The starting design was an 84-residue minibinder that lay along a β-strand of its target, a hypervirulence associated TUDOR domain-containing protein from Actinomycetes.

The target sequence, possibly a single domain of that protein: MSSEHAVEQVPLSEIREGDMLQDPRSGKWIKVSQTADNTTRVANERPEGETAPAEEYRVYYGDGGEEVDSRFVTGLVNRQVRE

The starting binder sequence: MKKRRYLITTEIFRNGKKIEVSETRFKAKLETALELVARREGVSLEDLLGNAFISEENGGLHMKATLMKRDGSKLIVTVHELLN

A model of the two together, with the target as the first chain:
Amino acid sequence: MSSEHAVEQVPLSEIREGDMLQDPRSGKWIKVSQTADNTTRVANERPEGETAPAEEYRVYYGDGGEEVDSRFVTGLVNRQVRE
Amino acid sequence: MKKRRYLITTEIFRNGKKIEVSETRFKAKLETALELVARREGVSLEDLLGNAFISEENGGLHMKATLMKRDGSKLIVTVHELLN
Repeated sequence: MSSEHAVEQVPLSEIREGDMLQDPRSGKWIKVSQTADNTTRVANERPEGETAPAEEYRVYYGDGGEEVDSRFVTGLVNRQVRE
Repeated sequence: MKKRRYLITTEIFRNGKKIEVSETRFKAKLETALELVARREGVSLEDLLGNAFISEENGGLHMKATLMKRDGSKLIVTVHELLN
């Protein structure tokens, strides 16, 4: 459980590996161990020369398998200030 | 194993048609990146690795695995190590 660290609000894009990030959906504090940059396209048949729109997003992973997906975060997130 | 940069492409086929393509970029140990992709796709890492053909392309790691997901769709996972 988080206890006595100062907390700051930052854009999710500023979160780096090693940060303690509060998942805005669950309220759980997660130590970020890994990130992944994703681009996903639906590949259904389309007229020639058209491509499906790409969805670009980042997922932040915690040590326990936790995930924070940038698609579901709006606004700033809480991060513990490092010393 | 050191963290390295990988591009992992995931293609999903149903009824012989490609229905989805994803590209995921990791800076990770290979095993970690594959575990996260396997979890996302609902397959075991053991099955992914057991269906993998590993080779070298342009001096970097290349891997391709083809397997069937539980829902009957075909999954193709391709890994390219990014060299700089």

All structures and binding effects described here were predicted by computation, not measured in a laboratory.

The binder's second strand paired with the target through backbone hydrogen bonds, joining binder I19, V21, E23, R25 and K27 to target A43, R41, T39, D37 and Q34, respectively. Alongside them, binder K18 rested against target A43, binder E20 and S22 against target T40, binder T24 against target N38, and binder F26 against target A36. From the binder's first helix, L36 leaned on target Y61 and R40 hydrogen-bonded to target N38, while K3, in a binder loop, formed a salt bridge with target E17. Each variant was made from the best design up to that point, called the parent sequence, and ranked against it.

The K3H substitution was predicted to make binding weaker. In the parent sequence, this loop lysine had paired its positive charge with target E17. Histidine is shorter and mostly uncharged at neutral pH, so it is a poor stand-in for such a salt bridge. However, the variant could not be placed reliably on the target, so its contacts could not show whether that was the cause. K3 was retained.

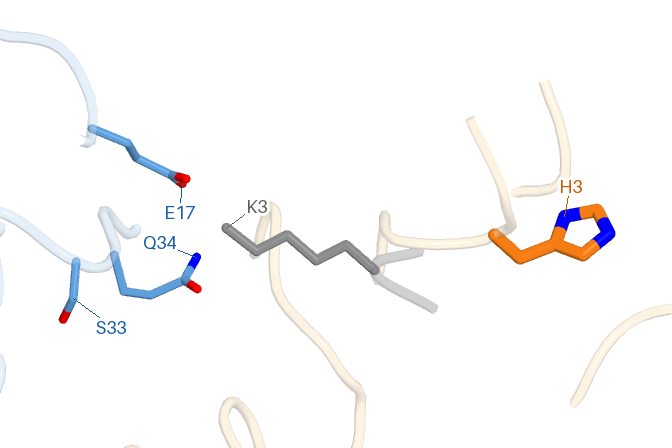
K3H, laid onto the parent's pose near target E17, S33 and Q34, with the old side chain in gray, the new one in orange and target residues in blue. These views use one predicted model apiece and draw its polar contacts as dashes; a bond that most other predictions lack is treated as absent in the text.

For the K3E variant, the computed verdict was an equivalent binder. Glutamate reversed the charge, gave up the salt bridge to target E17 and found no lasting partner in its place. That this cost so little suggested that the bridge was dispensable, and it left the histidine result unexplained. The parent sequence stayed as it was.

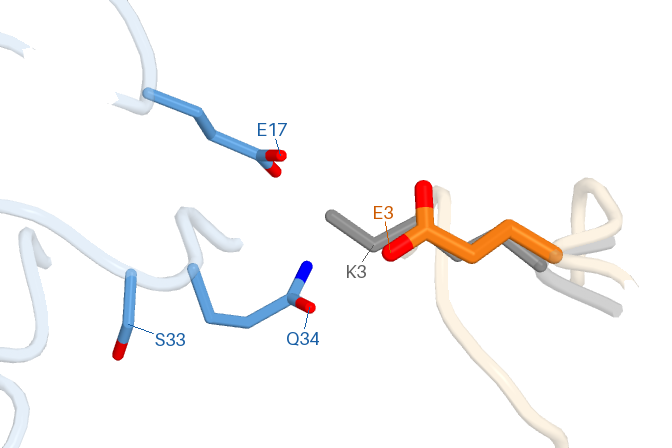
K3E in the binder loop, shown with target E17, S33 and Q34.

In silico, I19K sharply lowered affinity for the target. Binder I19, early in the second strand, had shared a backbone hydrogen bond with target A43, whereas the lysine variant had no trustworthy bound arrangement. Lysine offers the same backbone groups, so the harm was probably indirect. Isoleucine is hydrophobic and branched at its β-carbon, a shape that favors strands, and it may have held this segment ready for pairing. The substitution was dropped.

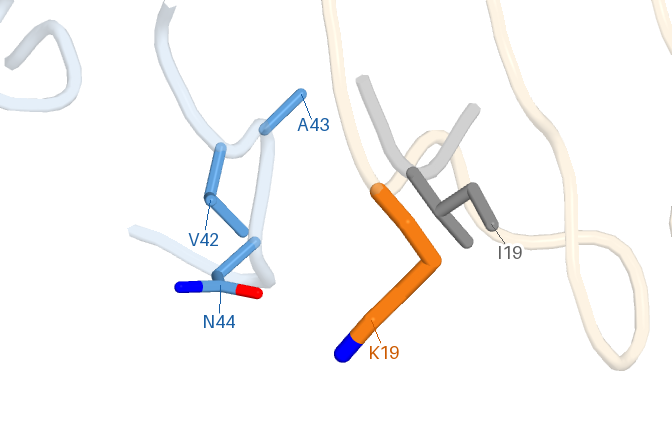
I19K beside target V42, A43 and N44.

Predicted affinity following R40M, with the parent sequence as reference, decreased. The arginine had reached from the binder's first helix to hydrogen-bond with target N38. Methionine keeps much of the length but has no side-chain hydrogen-bond donor, which was a plausible reason for the decline, though the modelled complex was too uncertain to confirm it. R40 stayed.

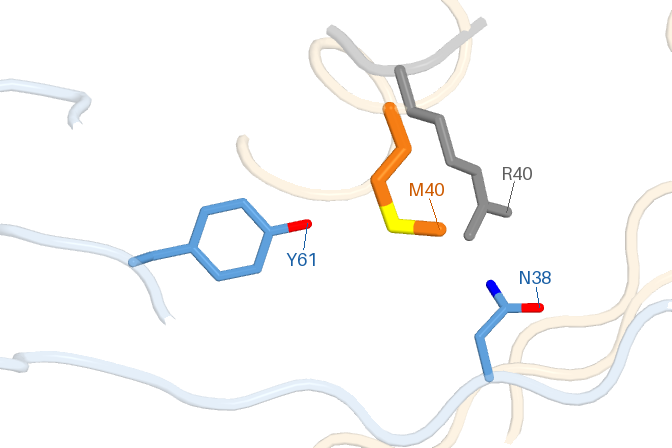
R40M with target N38 and Y61.

With T24I, modelled binding suffered badly. Binder T24, in the middle of the pairing strand, had both nestled against target N38 and hydrogen-bonded to it; with isoleucine, no dependable placement emerged. Both residues are β-branched, so strand preference was an unlikely explanation. More probably, the amide of target N38 was better served by a small hydroxyl-bearing neighbor than by a larger hydrocarbon. The threonine was kept.

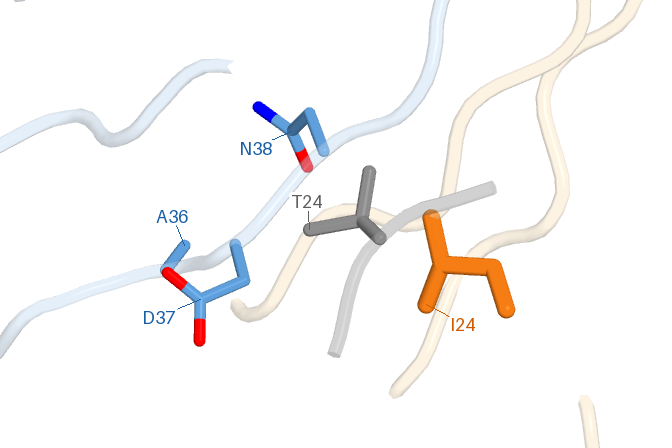
T24I opposite target A36, D37 and N38.

The prediction for I19V was that binding would be about the same. Valine preserved the backbone hydrogen bond to target A43. It is one carbon smaller than isoleucine but still hydrophobic and β-branched, and the contrast with lysine suggested that this character mattered more than exact size. With no gain on offer, I19 remained in the parent sequence.

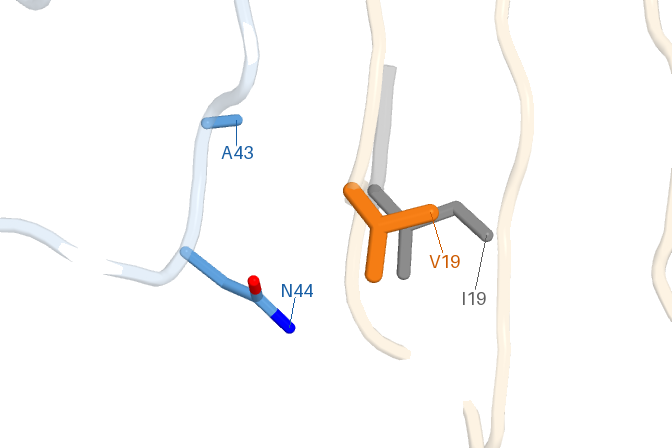
I19V next to target A43 and N44.

The T32R variant was judged, by computation, an improved binder. From the binder's first helix, threonine had only grazed target Q34, while the much longer arginine formed a hydrogen bond to the backbone of target G62. Arginine's guanidinium group is a good donor to backbone carbonyls, and the added reach probably gave the helix a further hold on the target. T32R was carried forward into the parent sequence.

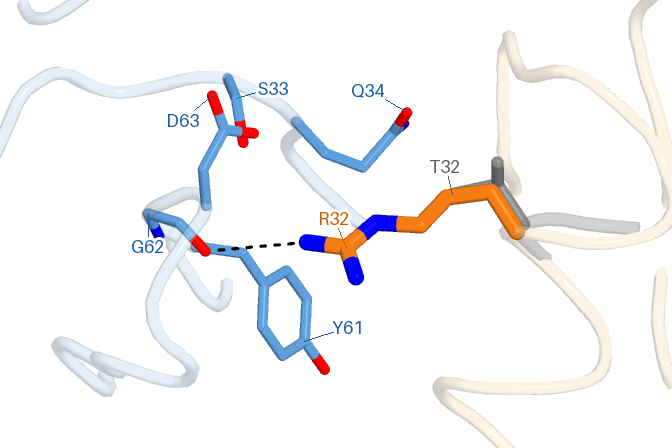
T32R among target S33, Q34, Y61, G62 and D63.

In the calculations, R32E lowered affinity for the target. Glutamate lost the bond to target G62 and made only glancing contact with target Q34. The strand was affected too: binder F26 no longer rested on Q34, as it had in the new parent, and binder K27 lost its backbone hydrogen bond to that residue. Glutamate cannot donate to a carbonyl and threonine was presumably too short, so position 32 appeared to need both reach and a donor. R32 was retained.

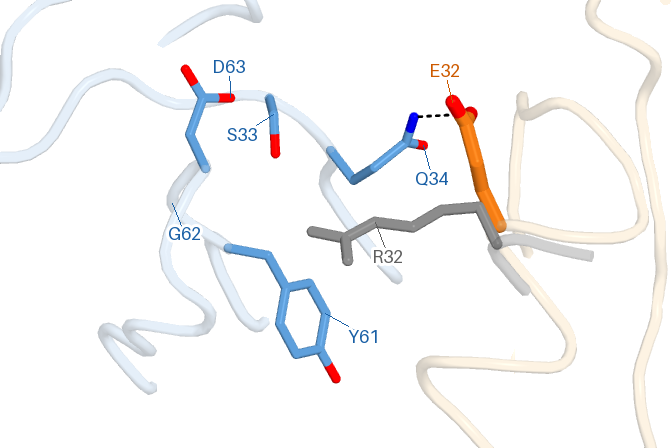
R32E with target S33, Q34, Y61, G62 and D63.

Relative to the parent sequence, expected affinity fell after F26H. The phenylalanine, late in the binder's second strand, had covered target Q34 and A36, whereas histidine touched only A36. Binder K27 lost its backbone hydrogen bond to target Q34, although binder A28 settled against Q34 and binder K3 gained a hydrogen bond to the backbone of target S33. A polar ring may have been a poor match for the methyl group of target A36. The variant was set aside.

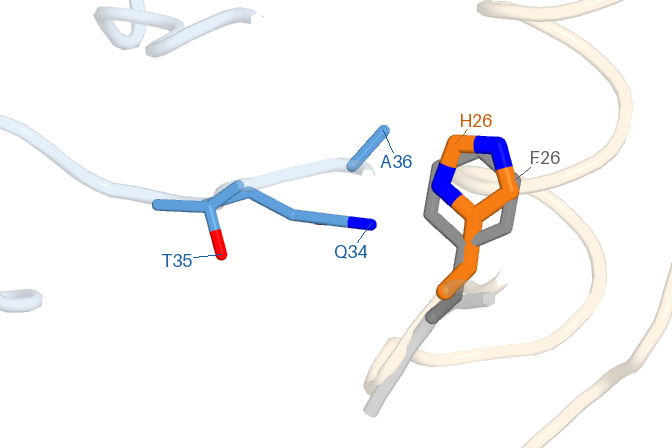
F26H across from target Q34, T35 and A36.

As for F26I, predicted binding improved greatly. Isoleucine also kept target A36 and let go of Q34. Binder A28 came to lie against target Q34 and binder R32 gained a hydrogen bond to it, while binder K27 lost its backbone bond there and binder T24 lost its close packing with target N38.

Several of these shifts had also occurred with histidine, so they could not alone account for the gain. The likelier causes were a nonpolar, strand-favoring side chain over target A36 and the additional bond from binder R32. F26I joined T32R in the parent sequence.

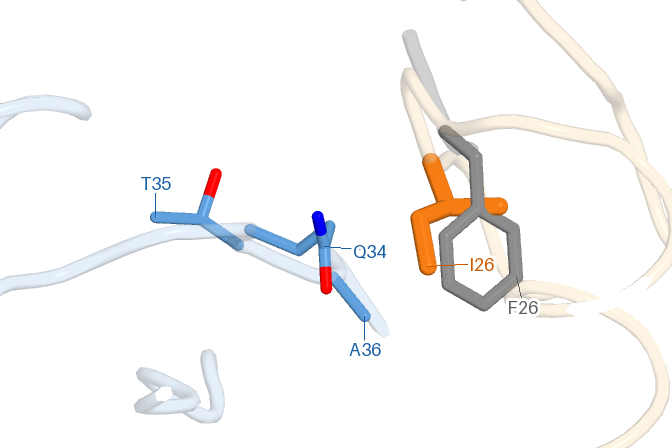
F26I across from target Q34, T35 and A36.

According to the prediction, R39K made no real difference to binding. In the parent sequence, R39 on the binder's first helix formed a salt bridge with target E67, and lysine formed it too. Either positive side chain seemed adequate, although a swap that preserves a bridge cannot reveal how much the bridge is worth. R39 was left in place.

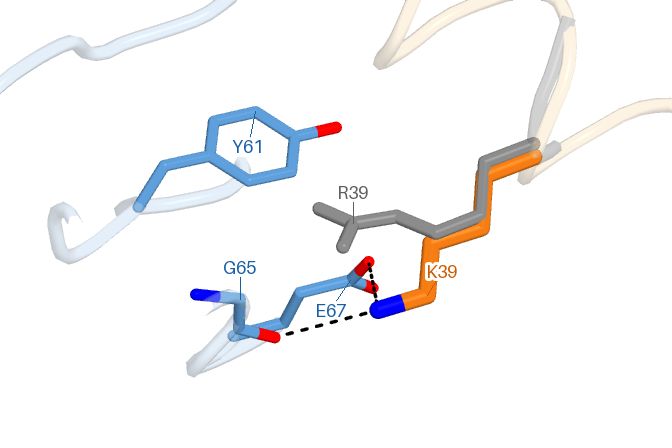
R39K near target Y61, G65 and E67.

The computed verdict on L36K was a severely impaired binder. Like the leucine, lysine lay against target Y61 from the first helix, but the surrounding interface shifted. Binder R32 and R40 lost their hydrogen bonds to target Q34 and N38, respectively. Binder A28 traded its packing against Q34 for a backbone hydrogen bond, binder K29 bonded to the backbone of target S33, and binder T24 regained its fit against N38. A charge in this hydrophobic contact may have disturbed the seating of the helix, for which the new contacts did not compensate. L36 was kept.

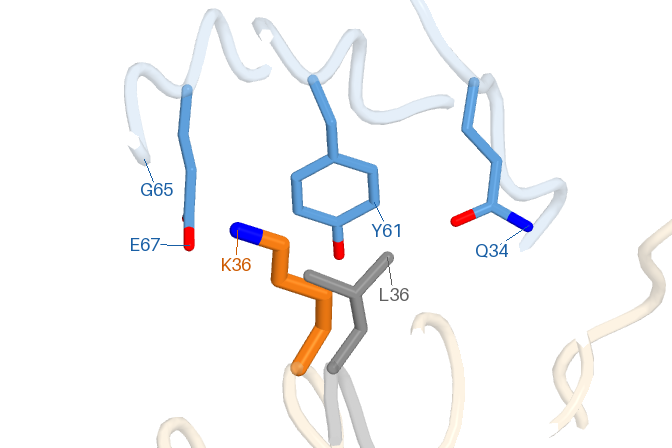
L36K with target Q34, Y61, G65 and E67.

In silico, L36F lowered affinity by a wide margin. Phenylalanine lost the leucine's contact with target Y61 and made no persistent one elsewhere, even though binder T24 closed up against target N38 and binder R32 gained a hydrogen bond to target S33. Hydrophobicity alone was apparently not enough: a larger, rigid ring probably could not occupy the space that leucine filled. Leucine again stayed.

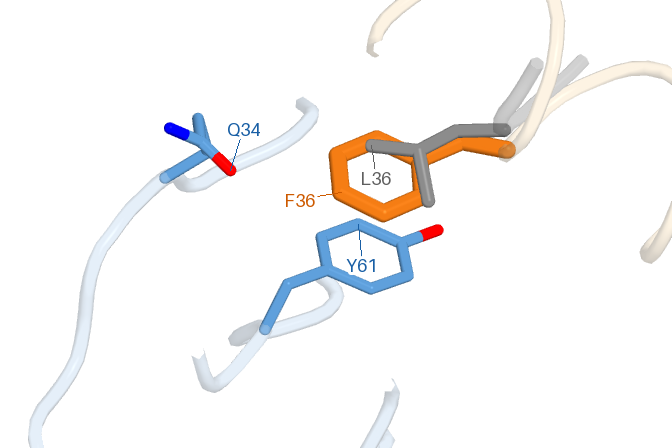
L36F with target Q34 and Y61.

Following R25Y, modelled affinity was maintained at about the parent's level. Tyrosine kept this strand position's backbone hydrogen bond with target D37, and binder T24 recovered its packing against target N38. Side chains alternate between the faces of a strand, so residue 25 likely pointed away from the surface engaged by binder residues 24 and 26, which would explain its tolerance. The substitution was not adopted.

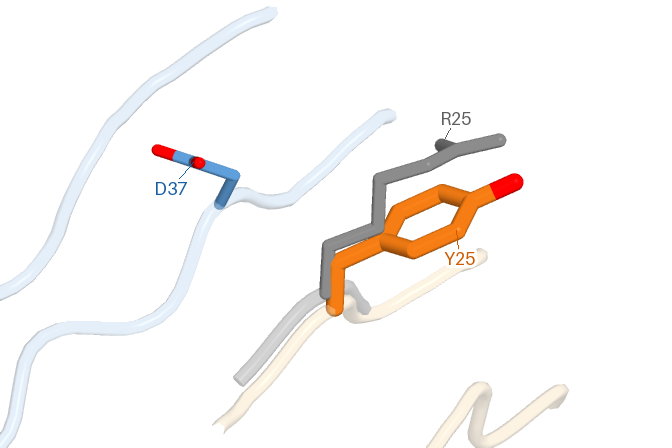
R25Y beside target D37.

In the case of S22T, predicted binding improved. Serine, in the binder's pairing strand, had hydrogen-bonded to target T40. Threonine kept that bond and also fitted against target N38, as binder T24 did once more. Restored T24 packing had not been enough to lift earlier variants, so the benefit more likely came from threonine's extra methyl group and its preference for strands. S22T was carried forward.

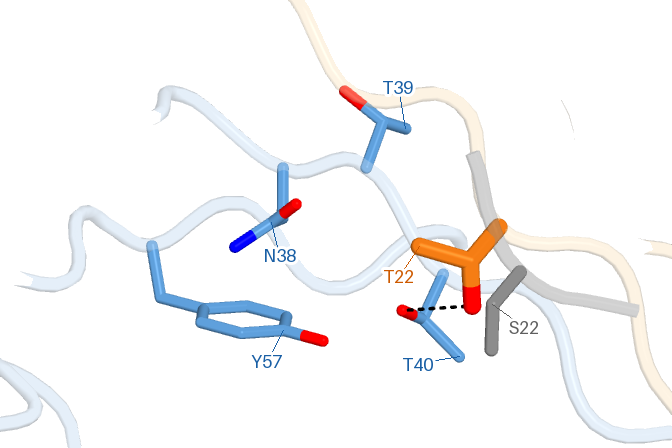
S22T with target N38, T39, T40 and Y57.

K3T was expected to leave binding essentially unchanged. The short, neutral threonine gave up the binder loop's salt bridge with target E17 and made no stable contact of its own. This agreed with the glutamate variant in suggesting that the bridge contributed little. K3 remained.

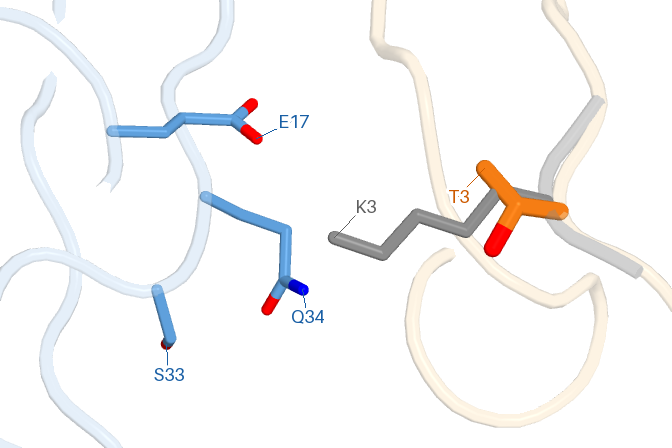
K3T near target E17, S33 and Q34.

The best design overall carried S22T/F26I/T32R. It ranked far above the start in predicted binding, and its interface was modelled with confidence.

Its sequence: MKKRRYLITTEIFRNGKKIEVTETRIKAKLERALELVARREGVSLEDLLGNAFISEENGGLHMKATLMKRDGSKLIVTVHELLN

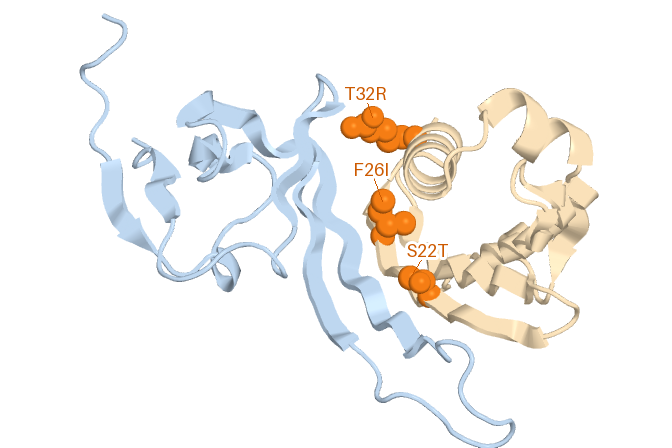
The whole final complex, with the target in pale blue, the binder in pale orange and the side chains of S22T/F26I/T32R as orange spheres.

Taken together, the predictions favored a binder strand whose positions 19, 21, 23 and 25 paired, backbone to backbone, with the target from A43 to D37. Position 19 did best with a hydrophobic, β-branched residue, either isoleucine or valine, while position 25 accepted arginine or tyrosine. On the strand's other face, they favored threonine at binder positions 22 and 24, offering hydroxyls and compact packing to target T40 and N38, and isoleucine at binder position 26 over target A36.

From the binder's helix, the predictions favored a long hydrogen-bond donor, arginine, at position 32 for target Q34 and the G62 backbone, leucine at 36 against target Y61, and arginine at 40 for target N38. Either arginine or lysine served at binder position 39, and the salt bridge from position 3 appeared optional, though histidine there fared worse. The binder residues most strongly disfavored were lysine at 19, isoleucine at 24, and lysine or phenylalanine at 36, followed by histidine at 26, glutamate at 32 and methionine at 40.